Student: What chemical problem does this site on the Excinuclease ABC C subunit domain protein from Alphaproteobacteria pose for a binder?

Tutor: Its helices, strands and loops mix leucines, alanines and aromatic rings with glutamates, arginines and threonines. A binder has to cover the greasy parts without stripping water from polar groups and leaving them unpartnered. All the structures and binding outcomes we discuss are computed, not measured.

Student: The target sequence is: MRNGKQMSYFVYILTNQRNGTLYVGVTNDIARRAWEHREGTGSQFTRKYGVHRLVYAETHDDAEQAIRREKALKEWKRDWKIELIEGANPEWNDLTETLNR

The starting binder is this nanobody: QVQLVESGGGLVQAGGSLRLSCAASGFSVSNARSGWYRQAPGKQRELVAAINLFGSTKYADFVEGRFTISRGNAKNTVYLQMNSLSVEDTAVYYCATWVPLPDGPGKKYWGQGTQVTVSS

Folding the sequences together gives this model.
């Protein structure tokens, strides 16, 4: 339930390198979640494969909507995920450097 | 349906300022990477400035600190404040936004452009 505060559910993609291994996630606190992945406390998968560069994010104002989107993206073929990243972030910049601006 | 409509162009003397607006409909600019591009006659369209969903900005080298991209989420509009204009800035300026799609990747949408003419 919202208290009239800013909406911030994020569906995001991490990678280990350009065109590398992709991880799709969902969170209500993208800055904290990106930090957790970078520190190795985010998930076993991302720690094991060093997948912690935030290269894509999109916002949703509803948690169920964000979860449905995350599930859809996980089912996408790899080329579609790459195209999504390339459209929003063509340089594959690490977006964690922009999260608190 | 996604639409982008630019405004704010016109004739201005060198050293002057203009503020371009790009009114968006059919999507929220707060969820998208938006940018301003320009095209002078006989030249290729080139990036001027971009802003991502987190508010981080990128500028072409020729901007040299003279332009500022921003967005007003309440008005669903992307802006380009242009200061210290020179004749070399004369071009048609286009707004573009990359928008994610529900059942596929995203698509880049373009406005029709607004003419900026700088006279000496």
């Amino acid at each position: 339930m919202r208290n009239g505060k800013q909406m911030s559910y994020f569906v995001y993609i991490l990678t280990n390198q350009r065109n590398g291994t992709l991880y799709v996630g969902v969170t209500n606190d993208i800055a904290r979640r990106a930090w957790e992945h970078r520190e190795g406390t985010g998930s076993q998968f991302t720690r094991k494969y060093g997948v912690h560069r935030l290269v894509y994010a999109e916002t949703h104002d509803d948690a169920e909507q964000a979860i449905r989107r995350e599930k859809a993206l996980k089912e996408w073929k790899r080329d579609w995920k790459i195209e999504l990243i390339e459209g929003a972030n063509p340089e594959w910049n690490d977006l964690t450097e922009t999260l608190n601006r | 349906q996604v639409q982008l409509v630019e405004s704010g162009g016109g004739l201005v003397q060198a050293g002057g300022s203009l503020r371009l607006s790009c009114a968006a409909s059919g999507f929220s600019v707060s969820n998208a990477r938006s940018g301003w591009y320009r095209q002078a006659p006989g030249k290729q369209r080139e990036l001027v400035a971009a802003i991502n969903l987190f508010g981080s900005t990128k500028y072409a080298d020729f901007v040299e600190g003279r332009f500022t991209i921003s967005r007003g989420n309440a008005k669903n509009t992307v802006y380009l404040q242009m200061n210290s204009l020179s004749v070399e800035d004369t071009a048609v300026y286009y707004c573009a936004t990359w928008v994610p799609l529900p059942d596929g990747p995203g698509k880049k949408y373009w406005g029709q452009g607004t003419q900026v003419t700088v006279s000496s």

How do they meet?

Tutor: We number sequentially along each chain, without an antibody scheme. In the binder's CDR1, N31 hydrogen-bonds to target T59, and R33 rests on target A88 and P90. In CDR2, F54 lies against a largely hydrophobic patch, and K58 forms a salt bridge with target E91. CDR3 reaches the target's helices through W98, L101 and P105. Each step changes the best design so far, the incumbent.

Student: Take W98K with P105L. Is predicted binding stronger or weaker?

Tutor: Weaker, so the starting design stays. In CDR3, W98 lies against target Y56, L84, G87 and A88, and P105 against target W80 and E83. The variant cannot be placed reliably. Putting a charge on a mostly nonpolar surface is a plausible cost, but losing proline's rigidity could matter too.

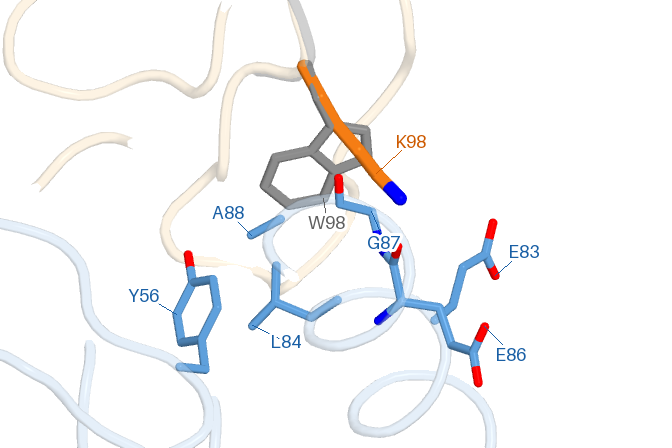
W98K laid onto the earlier pose, with the old side chain gray, the new one orange, and target residues including Y56, L84 and A88 blue. In every panel, a dashed line is a polar contact in that particular model; a bond that most other predictions lack is treated as absent in the text.

Student: Do P100R and L101I improve complementarity with the target?

Tutor: No, predicted binding is about the same, and neither is kept. In CDR3, P100 only grazes the target, whereas R100 forms a salt bridge with target E58 but also approaches the positive target R69. I101 loses the backbone hydrogen bond that L101 makes to that arginine. The gain and the costs may cancel.

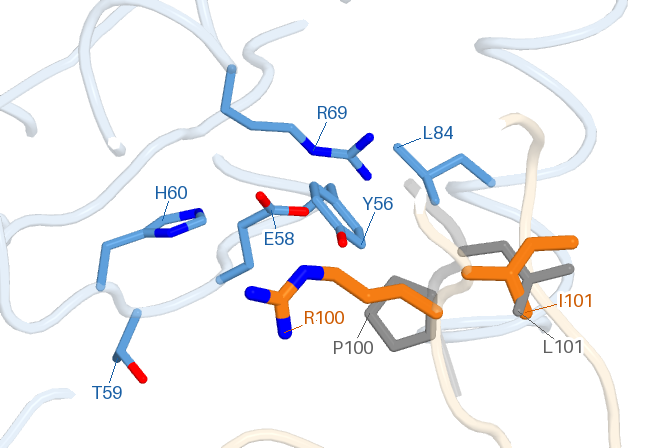
P100R and L101I, with target Y56, E58, R69 and L84.

Student: Does S56G make this a weaker binder?

Tutor: No, it is predicted to be stronger and becomes the incumbent. S56 in CDR2 presses against target T98. Glycine hardly reaches that threonine, and binder N52 gains a hydrogen bond to it. Removing a side chain may give a neighbor room to make a better interaction.

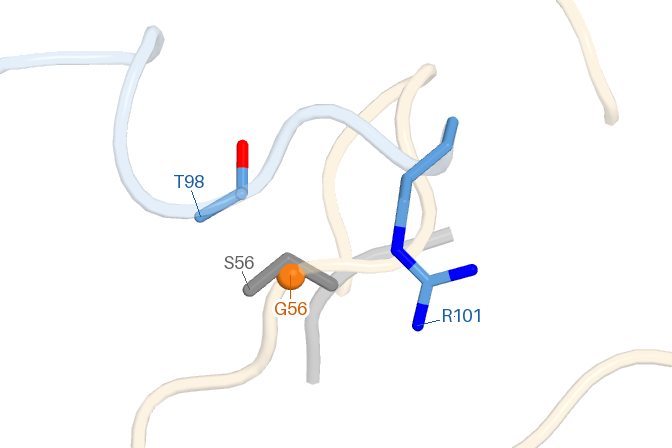
S56G, with target T98 and R101.

Student: Is binding impaired by N52D?

Tutor: Yes, in the prediction, so N52 stays. This CDR2 residue loses its hydrogen bond to target T98, and aspartate merely brushes target L95 and T98. The two side chains are similar in size, which suggests that the amide's ability to donate a hydrogen bond, or its neutrality, is what counts.

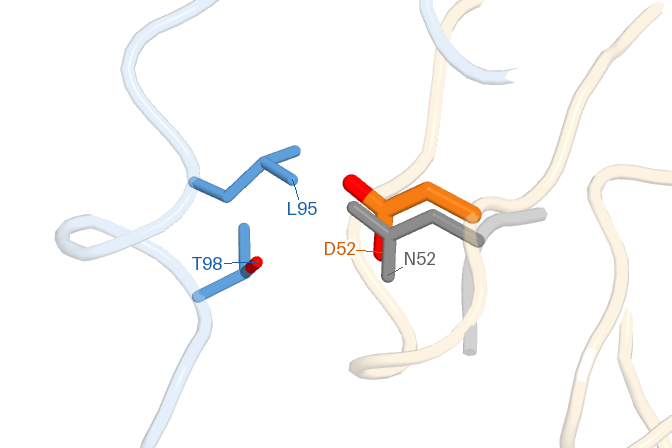
N52D, with target L95 and T98.

Student: Could W98F with V99I weaken the interaction?

Tutor: Unlikely; the pair is expected to strengthen it, and both CDR3 changes carry forward. F98 keeps tryptophan's contacts with target L84, G87 and A88 while giving up target Y56. Binder position 99 has no lasting contact either way. The smaller ring may sit better on the helix, or isoleucine may support the loop; this step cannot separate them.

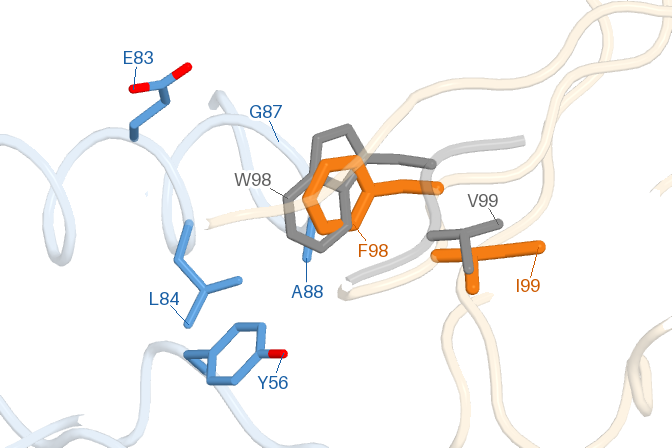
W98F and V99I, with target Y56, L84, G87 and A88.

Student: Which word suits K58T with G104V, stronger or weaker?

Tutor: Stronger, as modelled, and both join the incumbent. By now K58 in CDR2 simply rests against target E91, and threonine only skims target E91 and N93. In CDR3, G104 grazes target R69 and W76, while valine grazes target W76 and W80. Such faint contacts do not explain the gain.

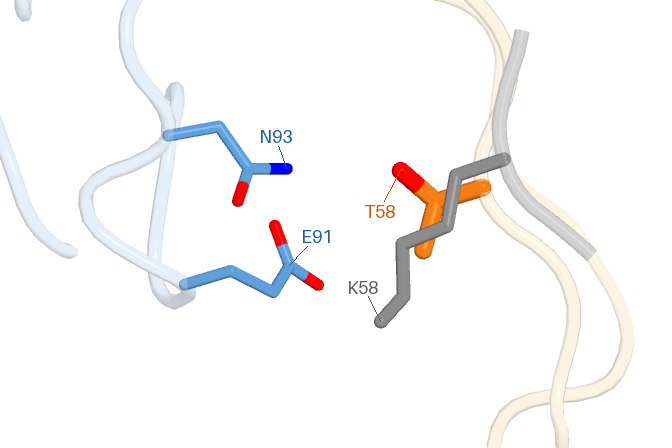
K58T, with target E91 and N93.

Student: Do N52Q and P100Y improve the fit?

Tutor: No, predicted binding is far worse, and both are dropped. The incumbent's N52 bonds to target T98, and its P100 lightly touches target Y56, E58, R69 and L84. No dependable arrangement emerges for the variant. A longer amide could miss its partner, and tyrosine could crowd or reshape CDR3, but both ideas are conjecture.

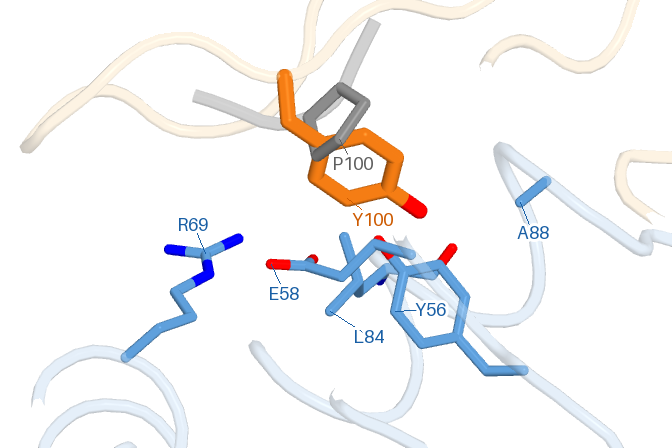
P100Y laid onto the earlier pose, with target Y56, E58, R69 and L84.

Student: Does P102S make the nanobody a weaker binder?

Tutor: No, computed binding is essentially unchanged, and the incumbent stays. Proline and serine at this CDR3 position both just brush target R69 and W76, so the ring seems dispensable here.

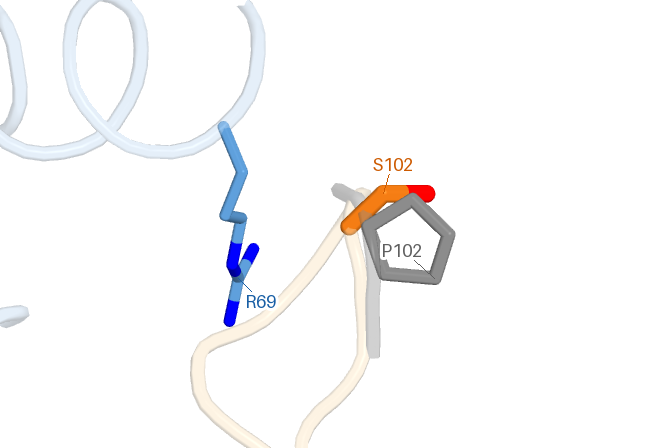
P102S, with target R69.

Student: Is binding impaired by G56A with T58S?

Tutor: Yes, it is predicted to suffer, so neither CDR2 change is kept. Alanine restores packing against target T98, while serine loses threonine's light touch on target E91 and N93. The incumbent's salt bridge from binder R33 to target E91 also disappears. A side chain at binder position 56 may again be in the way, though T58S could share the blame.

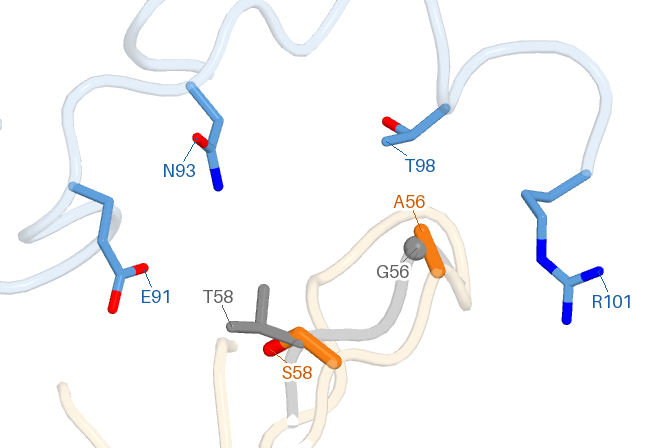
G56A and T58S, with target E91, N93, T98 and R101.

Student: Could N52D with L53F weaken the interaction?

Tutor: Yes, the predicted loss is large, and the pair is set aside. In CDR2, L53 contacts target A57, and phenylalanine adds target E58 and A88. Binder P100 also settles against target Y56 and L84. However, the N52 hydrogen bond to target T98 and the R33 salt bridge to target E91 both vanish. The added packing apparently cannot make up for those polar links.

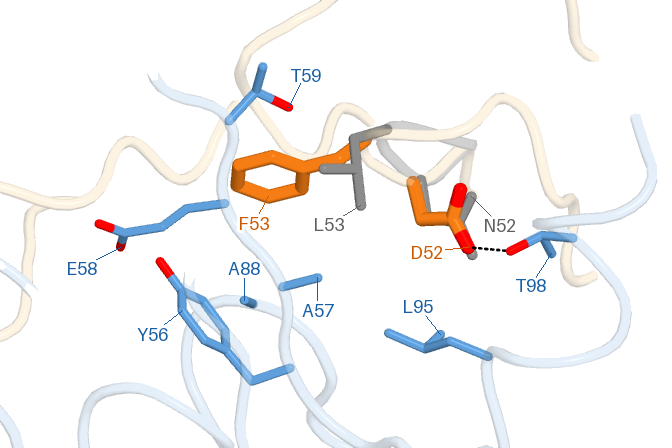
L53F and N52D, with target A57, E58, A88, L95 and T98.

Student: Is the L101V variant's binding stronger or weaker?

Tutor: Weaker, by prediction, so leucine stays. Valine loses the CDR3 backbone hydrogen bond to target R69, as isoleucine does. Both branch next to the backbone and may shift it out of position. In the earlier isoleucine variant, P100R may mask that cost.

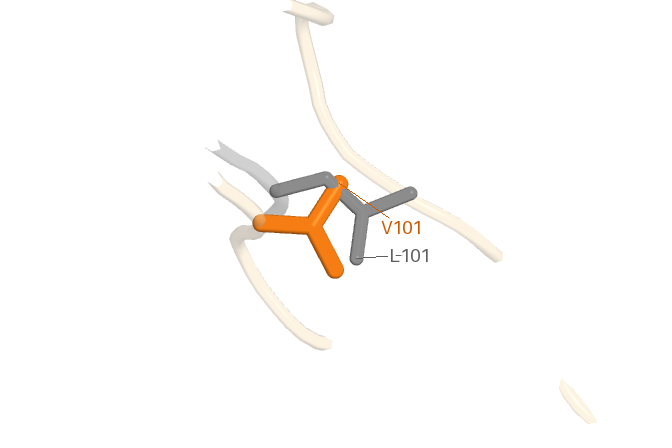
L101V, with no target residue close enough to be drawn.

Student: Does L53V improve complementarity?

Tutor: No, modelled binding worsens, and L53 stays. Leucine sits against target A57, whereas valine scarcely reaches target A57 and T59. It is probably too short to span the gap from CDR2 to that strand.

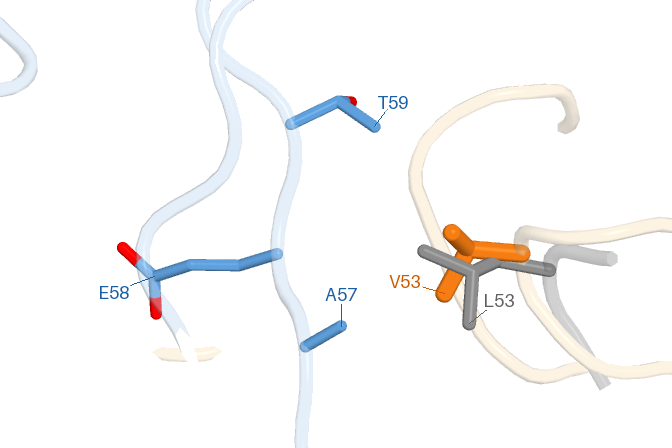
L53V, with target A57, E58 and T59.

Student: Does K107R make it a weaker binder?

Tutor: No, predicted binding is about equal, and the change is not adopted. Neither side chain at this CDR3 position makes a persistent target contact, and the positive charge is conserved.

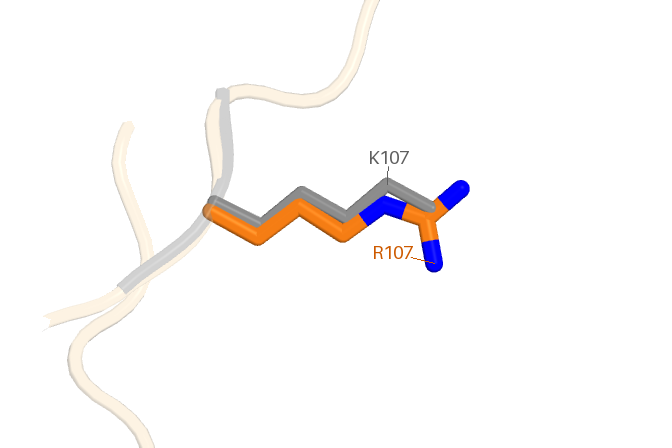
K107R, with no target residue near enough to show.

Student: Is binding impaired by G56K with F98V?

Tutor: Yes, severely in the prediction, and the incumbent stands. Its G56 sits lightly by target T98 and R101, and its F98 covers target L84, G87 and A88. The variant's placement is too uncertain to read contacts from. Lysine may crowd CDR2 and repel the target arginine, while valine may cover too little of the helix.

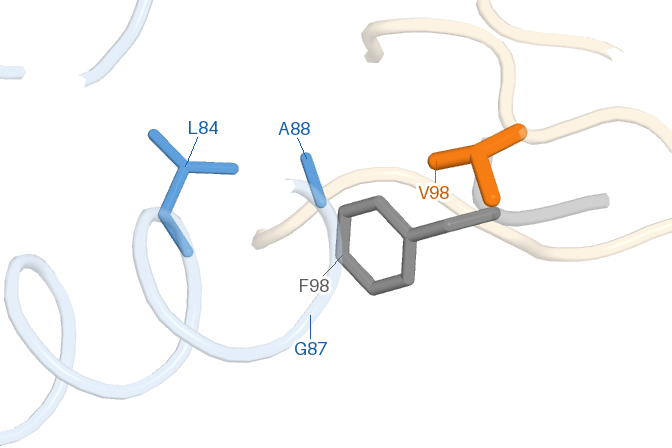
F98V, with target L84, G87 and A88.

Student: Could S30G weaken the interaction?

Tutor: Unlikely; it is expected to stay similar, and S30 is retained. Neither residue at this CDR1 position holds a contact with the target, so there seems little to gain or lose.

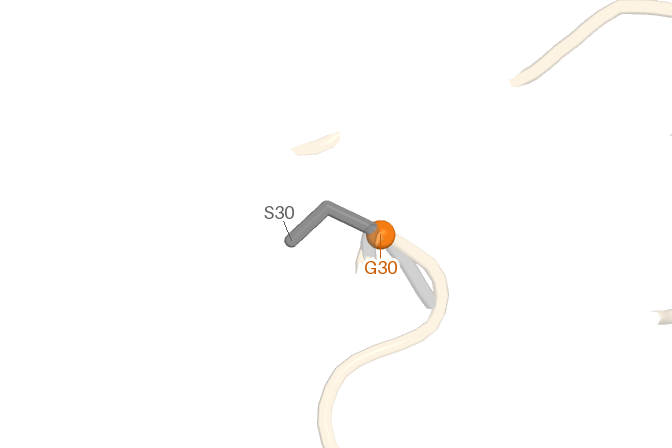
S30G, with no target residue within drawing range.

Student: Stronger or weaker for N52W with F98W?

Tutor: Far weaker, as computed, so neither carries forward. W52 leans on target N93 and L95 but lacks asparagine's hydrogen bond to target T98. Binder W98 touches the same target residues as phenylalanine: L84, G87 and A88. That points toward N52W as the larger problem, although the step does not isolate it.

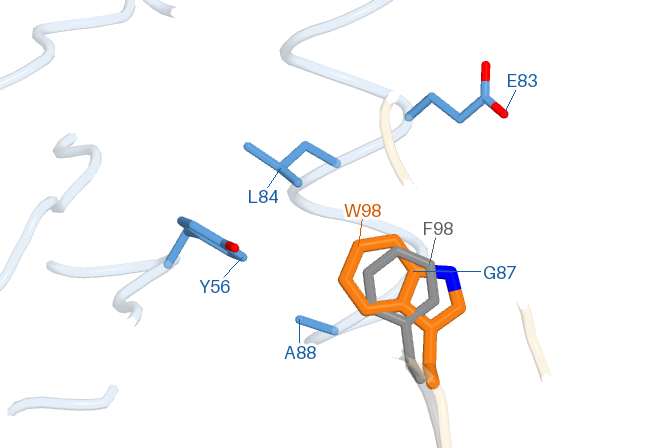
F98W, with target Y56, L84, G87 and A88.

Student: Do L53F and F98R make the surfaces more complementary?

Tutor: No, predicted binding falls sharply, and both are discarded. The incumbent sets L53 on target A57 and F98 on target L84, G87 and A88, but the variant has no trustworthy bound structure. Arginine, like lysine, probably suits that nonpolar helix face poorly, and the bulkier F53 may add to the cost.

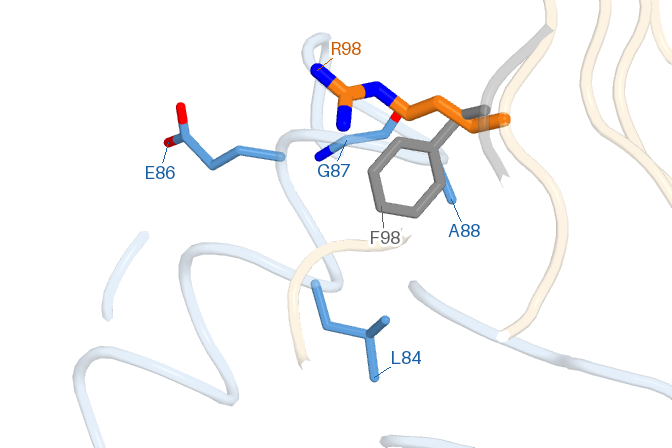
F98R laid onto the earlier pose, with target L84, E86, G87 and A88.

Student: Does N31L give a weaker binder?

Tutor: No, modelled binding is about the same, and N31 stays. This CDR1 residue trades a hydrogen bond to target T59 for packing against it. Threonine offers both a hydroxyl and a methyl group, which may let it accept either partner.

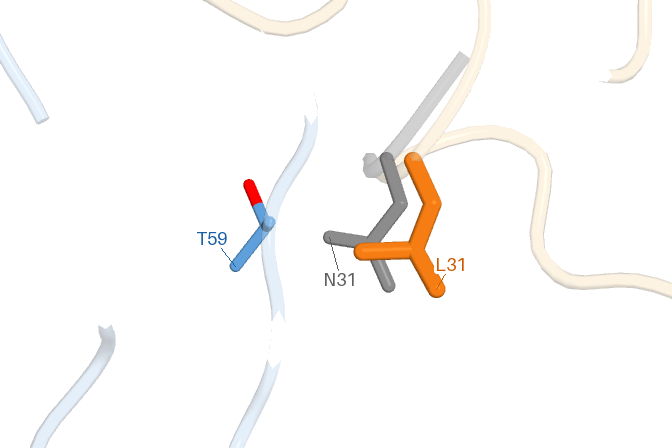
N31L, with target T59.

Student: Is binding impaired by N52D with V104P?

Tutor: Yes, it is predicted to weaken, so the incumbent remains. Aspartate again forfeits the hydrogen bond to target T98, and proline in CDR3 loses valine's slight contact with target W76 and W80. N52D is unfavorable alone and could account for the result, leaving proline's effect unclear.

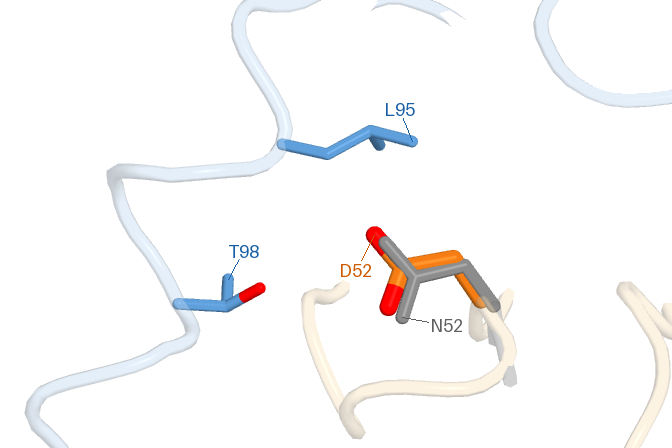
N52D, with target L95 and T98.

Student: Which design is best overall?

Tutor: The one carrying S56G, K58T, W98F, V99I and G104V. It is predicted to bind far better than the start, with a confidently modelled interface. Its sequence is: QVQLVESGGGLVQAGGSLRLSCAASGFSVSNARSGWYRQAPGKQRELVAAINLFGGTTYADFVEGRFTISRGNAKNTVYLQMNSLSVEDTAVYYCATFIPLPDVPGKKYWGQGTQVTVSS

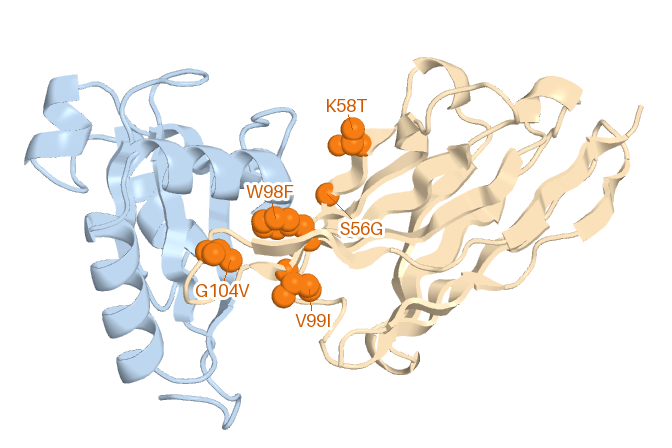
The final complex, with the target pale blue, the binder pale orange and the side chains that differ from the start as orange spheres.

Student: What does this target want from a binder?

Tutor: The predictions favor hydrophobic side chains of suitable size: an aromatic ring at binder position 98 over target L84, G87 and A88, and leucine at 53 against target A57. Binder F54 covers target F10, I30, A57, L95, T98 and L99, and binder P105 meets target W76, W80, E83 and L84, though neither is tested alone.

They also favor keeping particular polar links: binder N52 to target T98, the backbone of binder L101 to target R69, and probably binder R33 to target E91. Glycine at binder position 56 appears to make room for the first of these. Binder positions 30, 31, 102 and 107 tolerate the changes tried.

On the binder, the predictions argue against aspartate at 52 and valine at 53 or 101. Less directly, because those changes come in pairs, they discourage larger residues at 52 or 53 and charged or small ones at 98. Extra packing that costs the hydrogen bond to target T98 is expected to be a poor trade.